Side-chain substitutions in a minibinder against a Lentzea DUF4279 protein

The starting design was a 63-residue minibinder that laid its third strand alongside a strand of the target, a DUF4279 domain-containing protein from Lentzea, with its first helix covering the neighbouring surface.

Target sequence: MEEEPWSRATLRVWAGEMTVAEIGAALQIDGAERSDRLWCVEPGEGDMHLDDRLKAVEAVLAEHREALVQVAARCDVDLFVSWSPKEGQDSVCLGPDLIRLLGELGAHVVMDTHTG

Starting binder: RRRSRRRYFLRVRREGDRTYVYAYDEDGRLVVTILGRSDEQILLNYMSSLLRELSEDAEIIVQ

The two are predicted to dock like this:
Amino acid sequence: MEEEPWSRATLRVWAGEMTVAEIGAALQIDGAERSDRLWCVEPGEGDMHLDDRLKAVEAVLAEHREALVQVAARCDVDLFVSWSPKEGQDSVCLGPDLIRLLGELGAHVVMDTHTG
Amino acid sequence: RRRSRRRYFLRVRREGDRTYVYAYDEDGRLVVTILGRSDEQILLNYMSSLLRELSEDAEIIVQ
């Protein structure tokens, strides 16, 4: 079995004015994980294509928009994408709705690109 | 008021074996970061493609 292209897309909220516990209580998003200084959630399923993962992230942002906006006023938010594009020929589509939602949070996209 | 194409300003930074490409909008806000161990031009190509999805007629300025 060959392991070639892969991807992950994680919405991250960094502890700052709020602790990780406070972030979790404010957002109440199913499937979120916590570490010392990071609250995160990784919507989507294991072998999903990156475009579909990004749509799953968009859905979480839309569903929890008000809570996320309130948290983002006090904590840094980003979207961390890790991916292994096929030999430099792959692309990713973020879509205008995802970008607008991220913009409301002051969040930027970090693309961790693994080409080889 | 005139319609104007969006402008993005790219900065490239190399740290160790990793290259970072940062894209800022006209207000100085960071909108995208791409990083990897790939050659600088490869990462710039991915960034340009992504920015043109955000704005089809984007003007991309490498600093």

All structures and outcomes here were predicted by computation, and none was checked in the lab.

Binder residues V31, T33 and L35 formed a ladder of backbone hydrogen bonds with target V109, M111 and T113. Along that stretch, binder L30 rested on target H108, T33 on V110, I34 on M111 and L35 on D112. From the binder's helix, L43 met target T113, Y46 lay against W83, P85 and T113, L50 touched L94, E53 touched C93, and L54 reached I99. This design was the first baseline, meaning the best design so far, on which each mutant was built and against which it was judged.

The prediction for S38A placed it about level with the baseline. In a binder loop, S38 had touched target T115 and hydrogen-bonded to it. Alanine kept the contact without the hydroxyl, suggesting that the bond added little. The substitution was not kept.

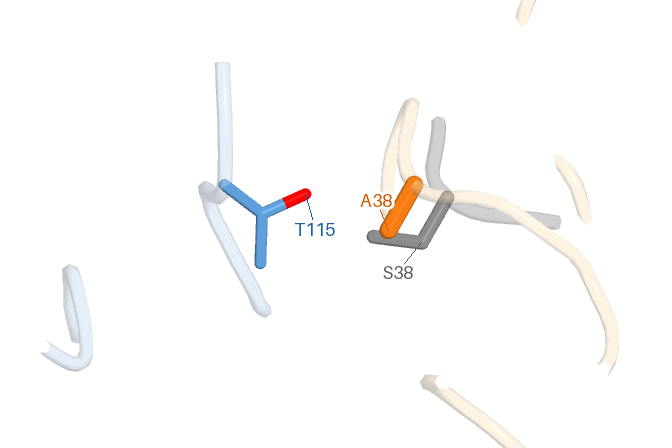
S38A beside target T115, with the old side chain in gray, the new one in orange and target residues in blue. Each close-up shows one of several predicted models, with close polar atoms joined by dashes; the text goes by what most predictions agree on, which may be fewer bonds.

With T33F+Y46V, the complex was expected to be less stable, and the binder could not be placed reliably. Strand residue T33 had lain on target V110, while helix residue Y46 had covered target W83, P85 and T113 and bonded to the G88 backbone. Either added bulk on the strand or the missing tyrosine could have been responsible.

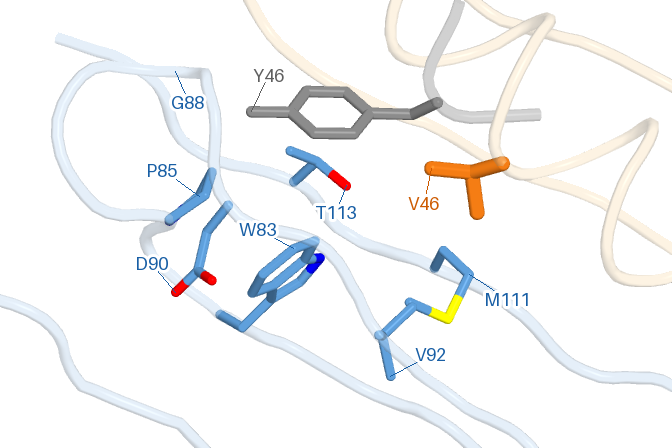
Y46V near target W83, P85, G88 and T113.

Predicted binding under L35S was impaired, and no dependable pose emerged. Serine could in principle make the same backbone bonds to target M111 and T113, so the loss probably involved the leucine side chain, which had rested against target D112.

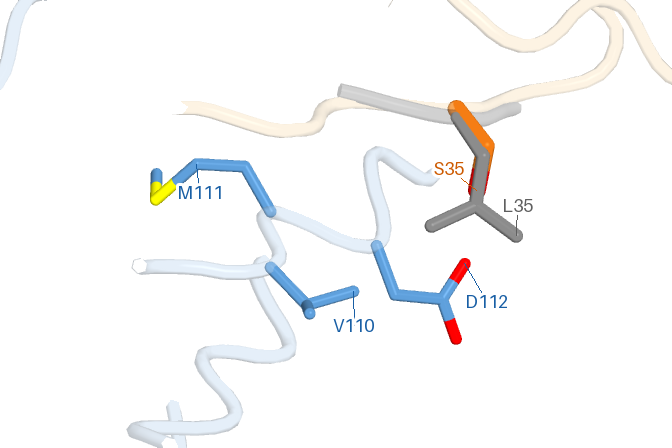
L35S overlaid on the baseline pose, with target V110, M111 and D112.

Introducing L30S+L35Y brought a decline in modelled binding and left the binder's position uncertain. Serine offered less surface where loop residue L30 had met target H108, and tyrosine needed more room beside target D112. The pair did not reveal which mattered more.

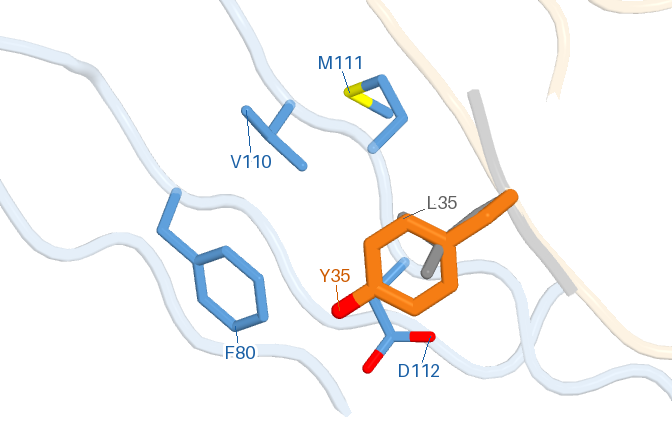
L35Y overlaid on the baseline pose, with target F80, V110 and D112.

All told, the T33M mutant was predicted to bind more weakly. Threonine branches close to the backbone, which favors a strand, so long, flexible methionine may have supported the pairing with target V109 and M111 less well. There was no trustworthy structure to check this against.

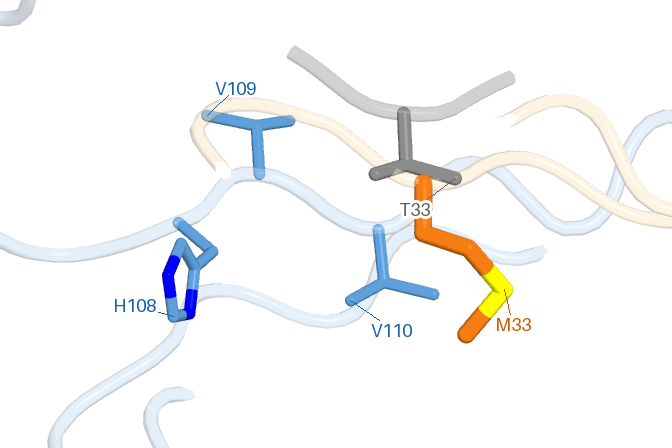
T33M beside target H108, V109 and V110.

Modelling put V32W below the baseline. Strand residue V32 had only grazed target H108 and V109, but light contact need not mean spare room. Tryptophan may have been too large there, although the mutant's contacts remained unresolved.

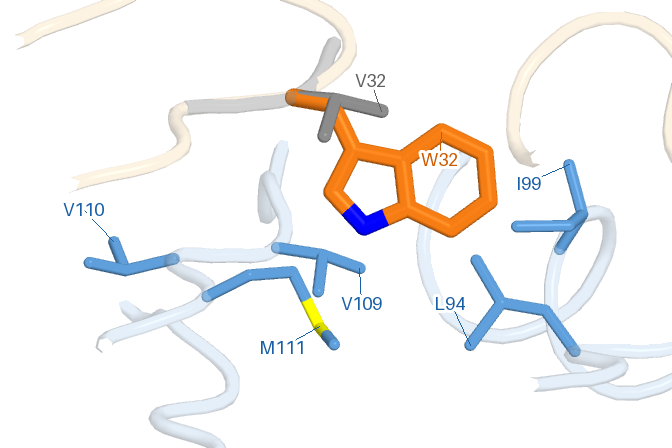
V32W overlaid on the baseline pose, among target L94, I99, V109 and M111.

Once the binder acquired V31S+Y46R, the computed complex was less stable, with no settled arrangement. Serine is a poorer strand former than the valine that had paired with target V109, and arginine replaced the ring against target W83 and P85 with a flexible, charged chain. Either could have hurt.

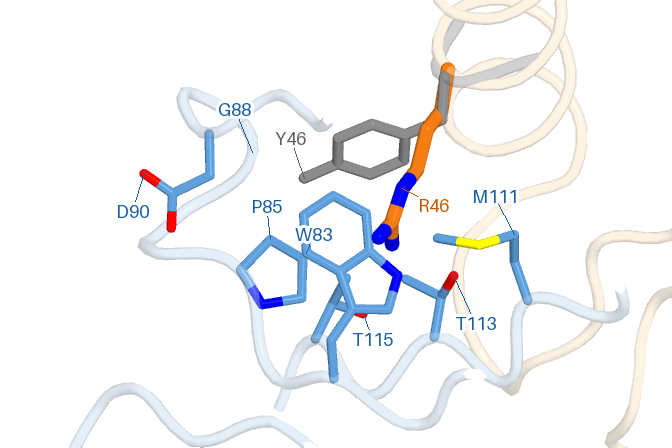
Y46R overlaid on the baseline pose, near target W83, P85, D90 and T113.

Under E53N, predicted binding was greatly improved. Glutamate on the binder's helix had simply leaned on target C93, whereas asparagine hydrogen-bonded to the backbone of target V92. A short, neutral amide plausibly suited this loop better than a carboxylate, which is costly to shield from water. Elsewhere, binder V31 gained contact with target I99 and binder T33 a hydrogen bond to target H108. E53N was carried forward in the new baseline.

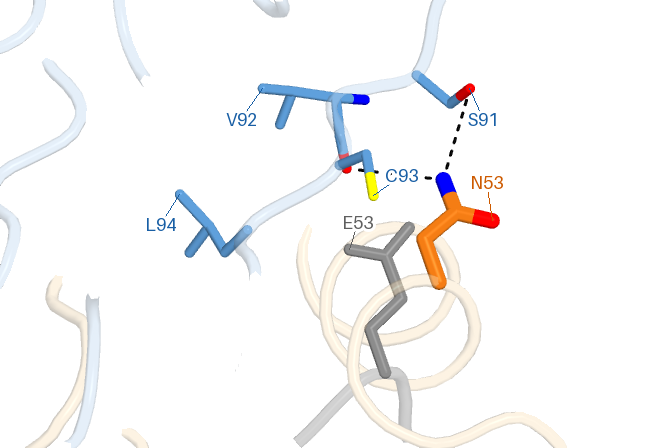
E53N beside target S91, V92, C93 and L94.

Adding Y46G+L50M produced a steep decline in predicted binding and no credible pose. In the new baseline, Y46 had kept its packing partners and bonded to the backbone of target K86, while L50 had touched target V92 and L94. Glycine removed the ring and may have loosened the helix, but methionine's share could not be separated.

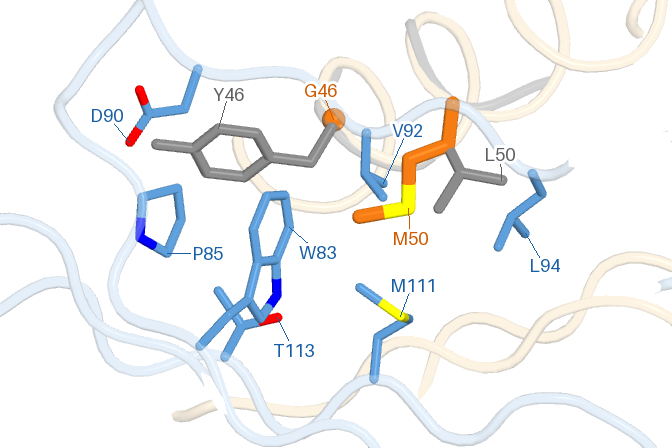
Y46G+L50M overlaid on the baseline pose, with target W83, P85, V92 and L94.

On its own, Y46R was predicted to bind far more weakly. Although the mutant could not be positioned with confidence, this substitution isolated the tyrosine. Target W83 and P85 probably favored a broad aromatic face, which valine, glycine and arginine all lacked.

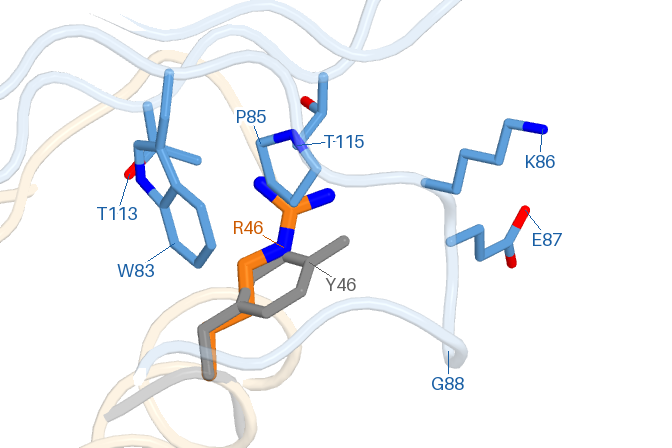
Y46R overlaid on the baseline pose, near target W83, P85, K86 and E87.

The calculation placed V31F+N53L far below the baseline, without a clear binding mode. Leucine could not reproduce asparagine's side-chain bond to the target V92 backbone, and phenylalanine may have crowded target I99, where valine had fitted. Their separate effects were unknown.

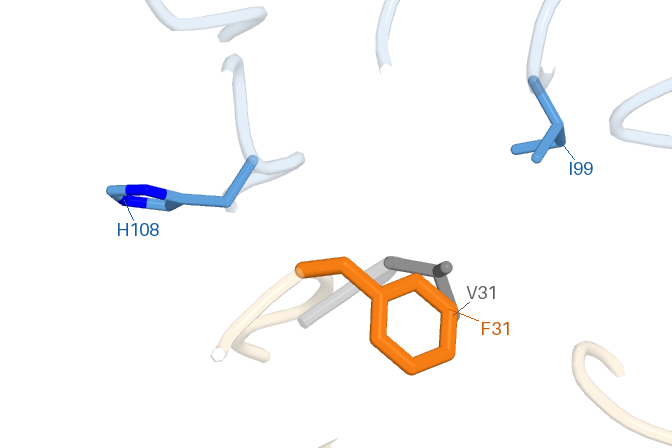
V31F near target I99 and H108.

With I34V+L43V, the complex was expected to be much less stable, and its geometry was uncertain. Each substitution removed just one carbon, from the strand against target M111 and from the helix against target T113. Reach may have mattered at either site, as may valine's lower preference for a helix.

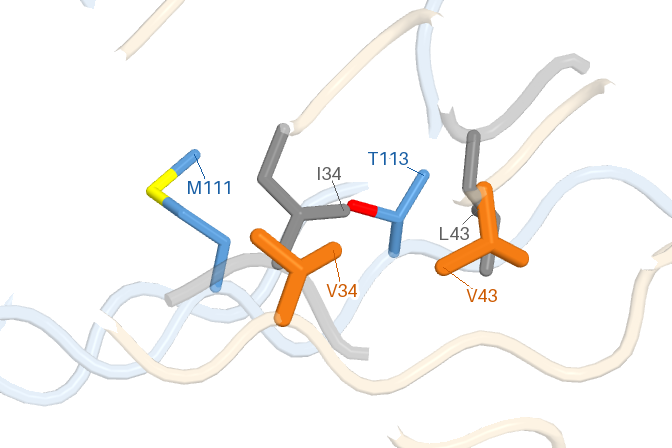
I34V+L43V beside target M111 and T113.

Modelled binding under V32Y+L35Y was severely impaired. Binder V32 had skimmed target L94, H108, V109 and M111, and L35 had lain on target D112. No reliable placement was found, but the result fitted the idea that large rings were hard to accommodate on either face of the binder's strand.

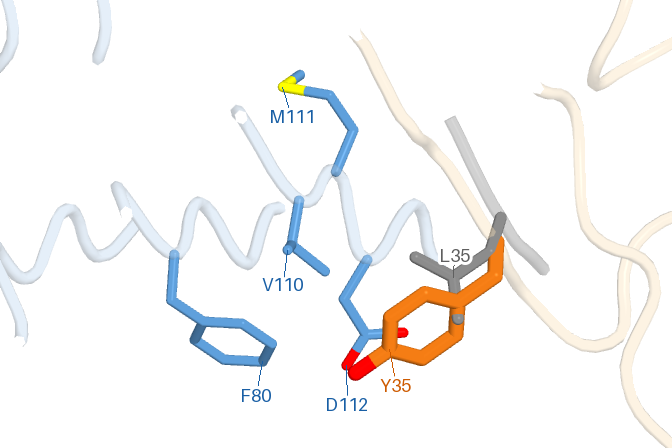
L35Y near target F80, V110, M111 and D112.

Introducing L30A gave a sharp drop in predicted binding and an ill-defined complex. Alanine was probably too short to cover target H108 as leucine had. That contact alone hardly explained so large an effect.

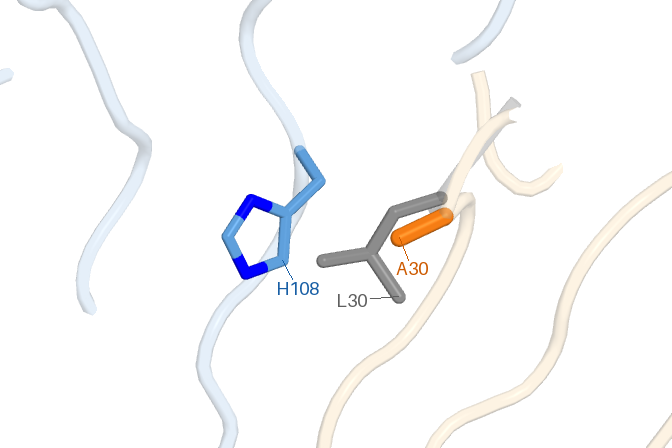
L30A overlaid on the baseline pose, beside target H108.

Overall, the L35H+S38H mutant was computed to bind more weakly. H35 retained the backbone bonds to target M111 and T113 and still touched D112. H38 touched target T115 without serine's hydrogen bond, and binder T33 lost its bond to target H108. Intact strand pairing was apparently not enough to offset the side-chain changes.

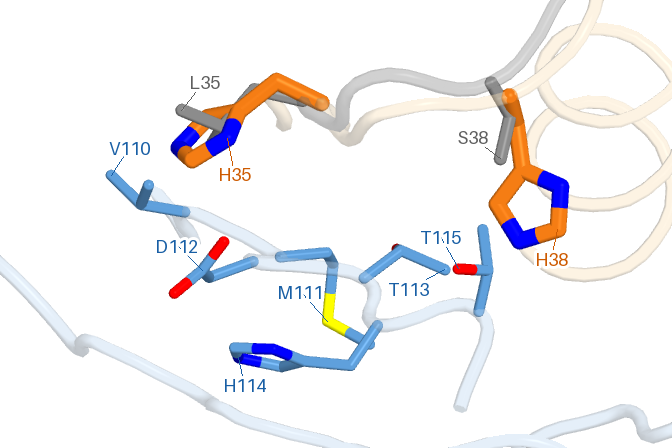
L35H+S38H along target M111, D112, T113 and T115.

The prediction for S38A+L50V placed it above the baseline. A38 gave up the hydrogen bond and only brushed target T115. On the helix, V50 kept leucine's contacts with target V92 and L94, while binder V32 now settled against target M111. The smaller valine may have let the surfaces fit more closely. S38A had been neutral alone, which pointed toward L50V, but that comparison preceded E53N and did not settle the credit. Both substitutions joined the baseline.

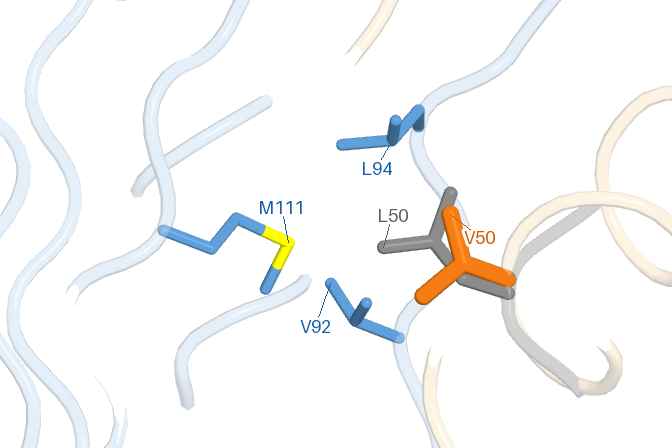
L50V among target V92, L94 and M111.

Once the binder took on N53V, the modelled complex was far less stable and had no convincing pose. Valine could not hydrogen-bond to the target V92 backbone through its side chain and was a poor helix former. Together with the glutamate and leucine results, this suggested a specific need for asparagine's amide.

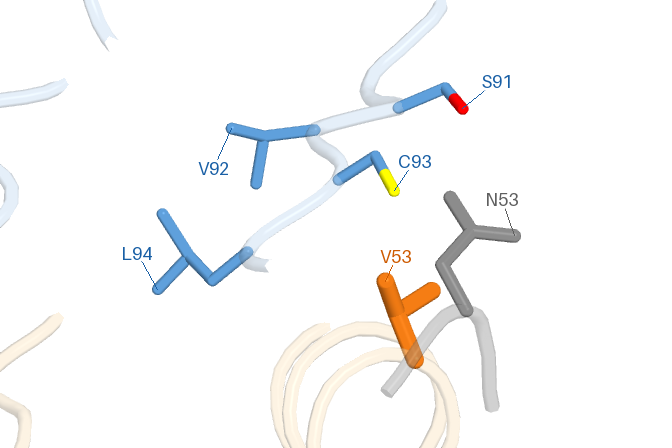
N53V beside target S91, V92, C93 and L94.

Predicted binding under L35D+V50A was heavily impaired. D35 preserved the backbone pairing with target M111 and T113 but put a negative charge close to target D112. A50 still touched target L94 but no longer V92, and binder V32 lost its packing against target M111. Repulsion and an underfilled hydrophobic patch probably both contributed.

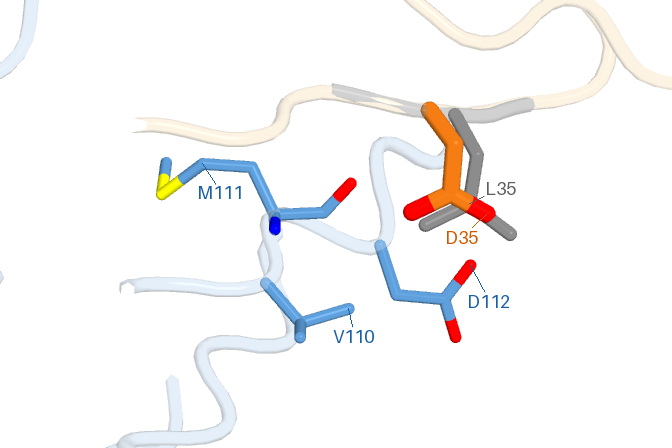
L35D beside target V110, M111 and D112.

The best design overall was the starting binder with S38A+L50V+E53N, which was predicted to bind far better than the start and had a confidently modelled interface.

Final binder: RRRSRRRYFLRVRREGDRTYVYAYDEDGRLVVTILGRADEQILLNYMSSVLRNLSEDAEIIVQ

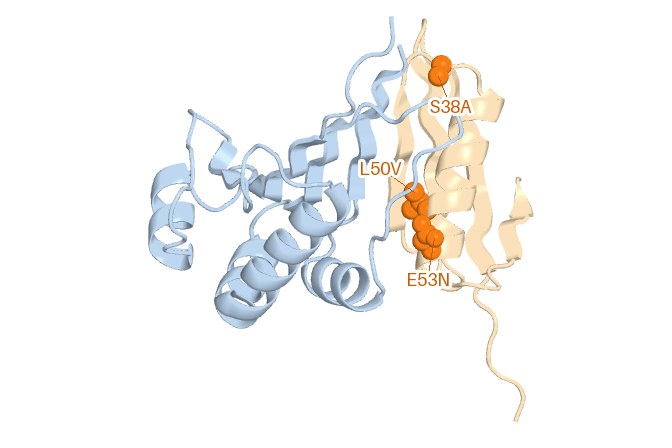
The whole final complex, with the target in pale blue, the binder in pale orange and the side chains of S38A+L50V+E53N as orange spheres.

For this target, the predictions favored a binder strand paired with target V109, M111 and T113 and carrying moderately sized side chains. That meant V31 against target I99, V32 and I34 against M111, T33 bonding to H108, and L35 against D112, with L30 covering H108 from the preceding loop. Binder R18 also formed a salt bridge with target D112 in the final model. On the helix, they favored aromatic Y46 against target W83 and P85, aliphatic L43 on T113, compact V50 on V92 and L94, L54 on P96 and I99, and the N53 amide bonding to the V92 backbone. The hydroxyl at binder position 38 appeared dispensable.

The predictions argued against shortening binder L30, putting long or aromatic side chains at 32 or 33, making 35 small and polar, or giving up the Y46 ring or the N53 amide. With less certainty, because the substitutions came in pairs, they also disfavored rings at 31 and 35, an acid facing target D112, trimming binder I34 and L43, and shrinking position 50 to alanine.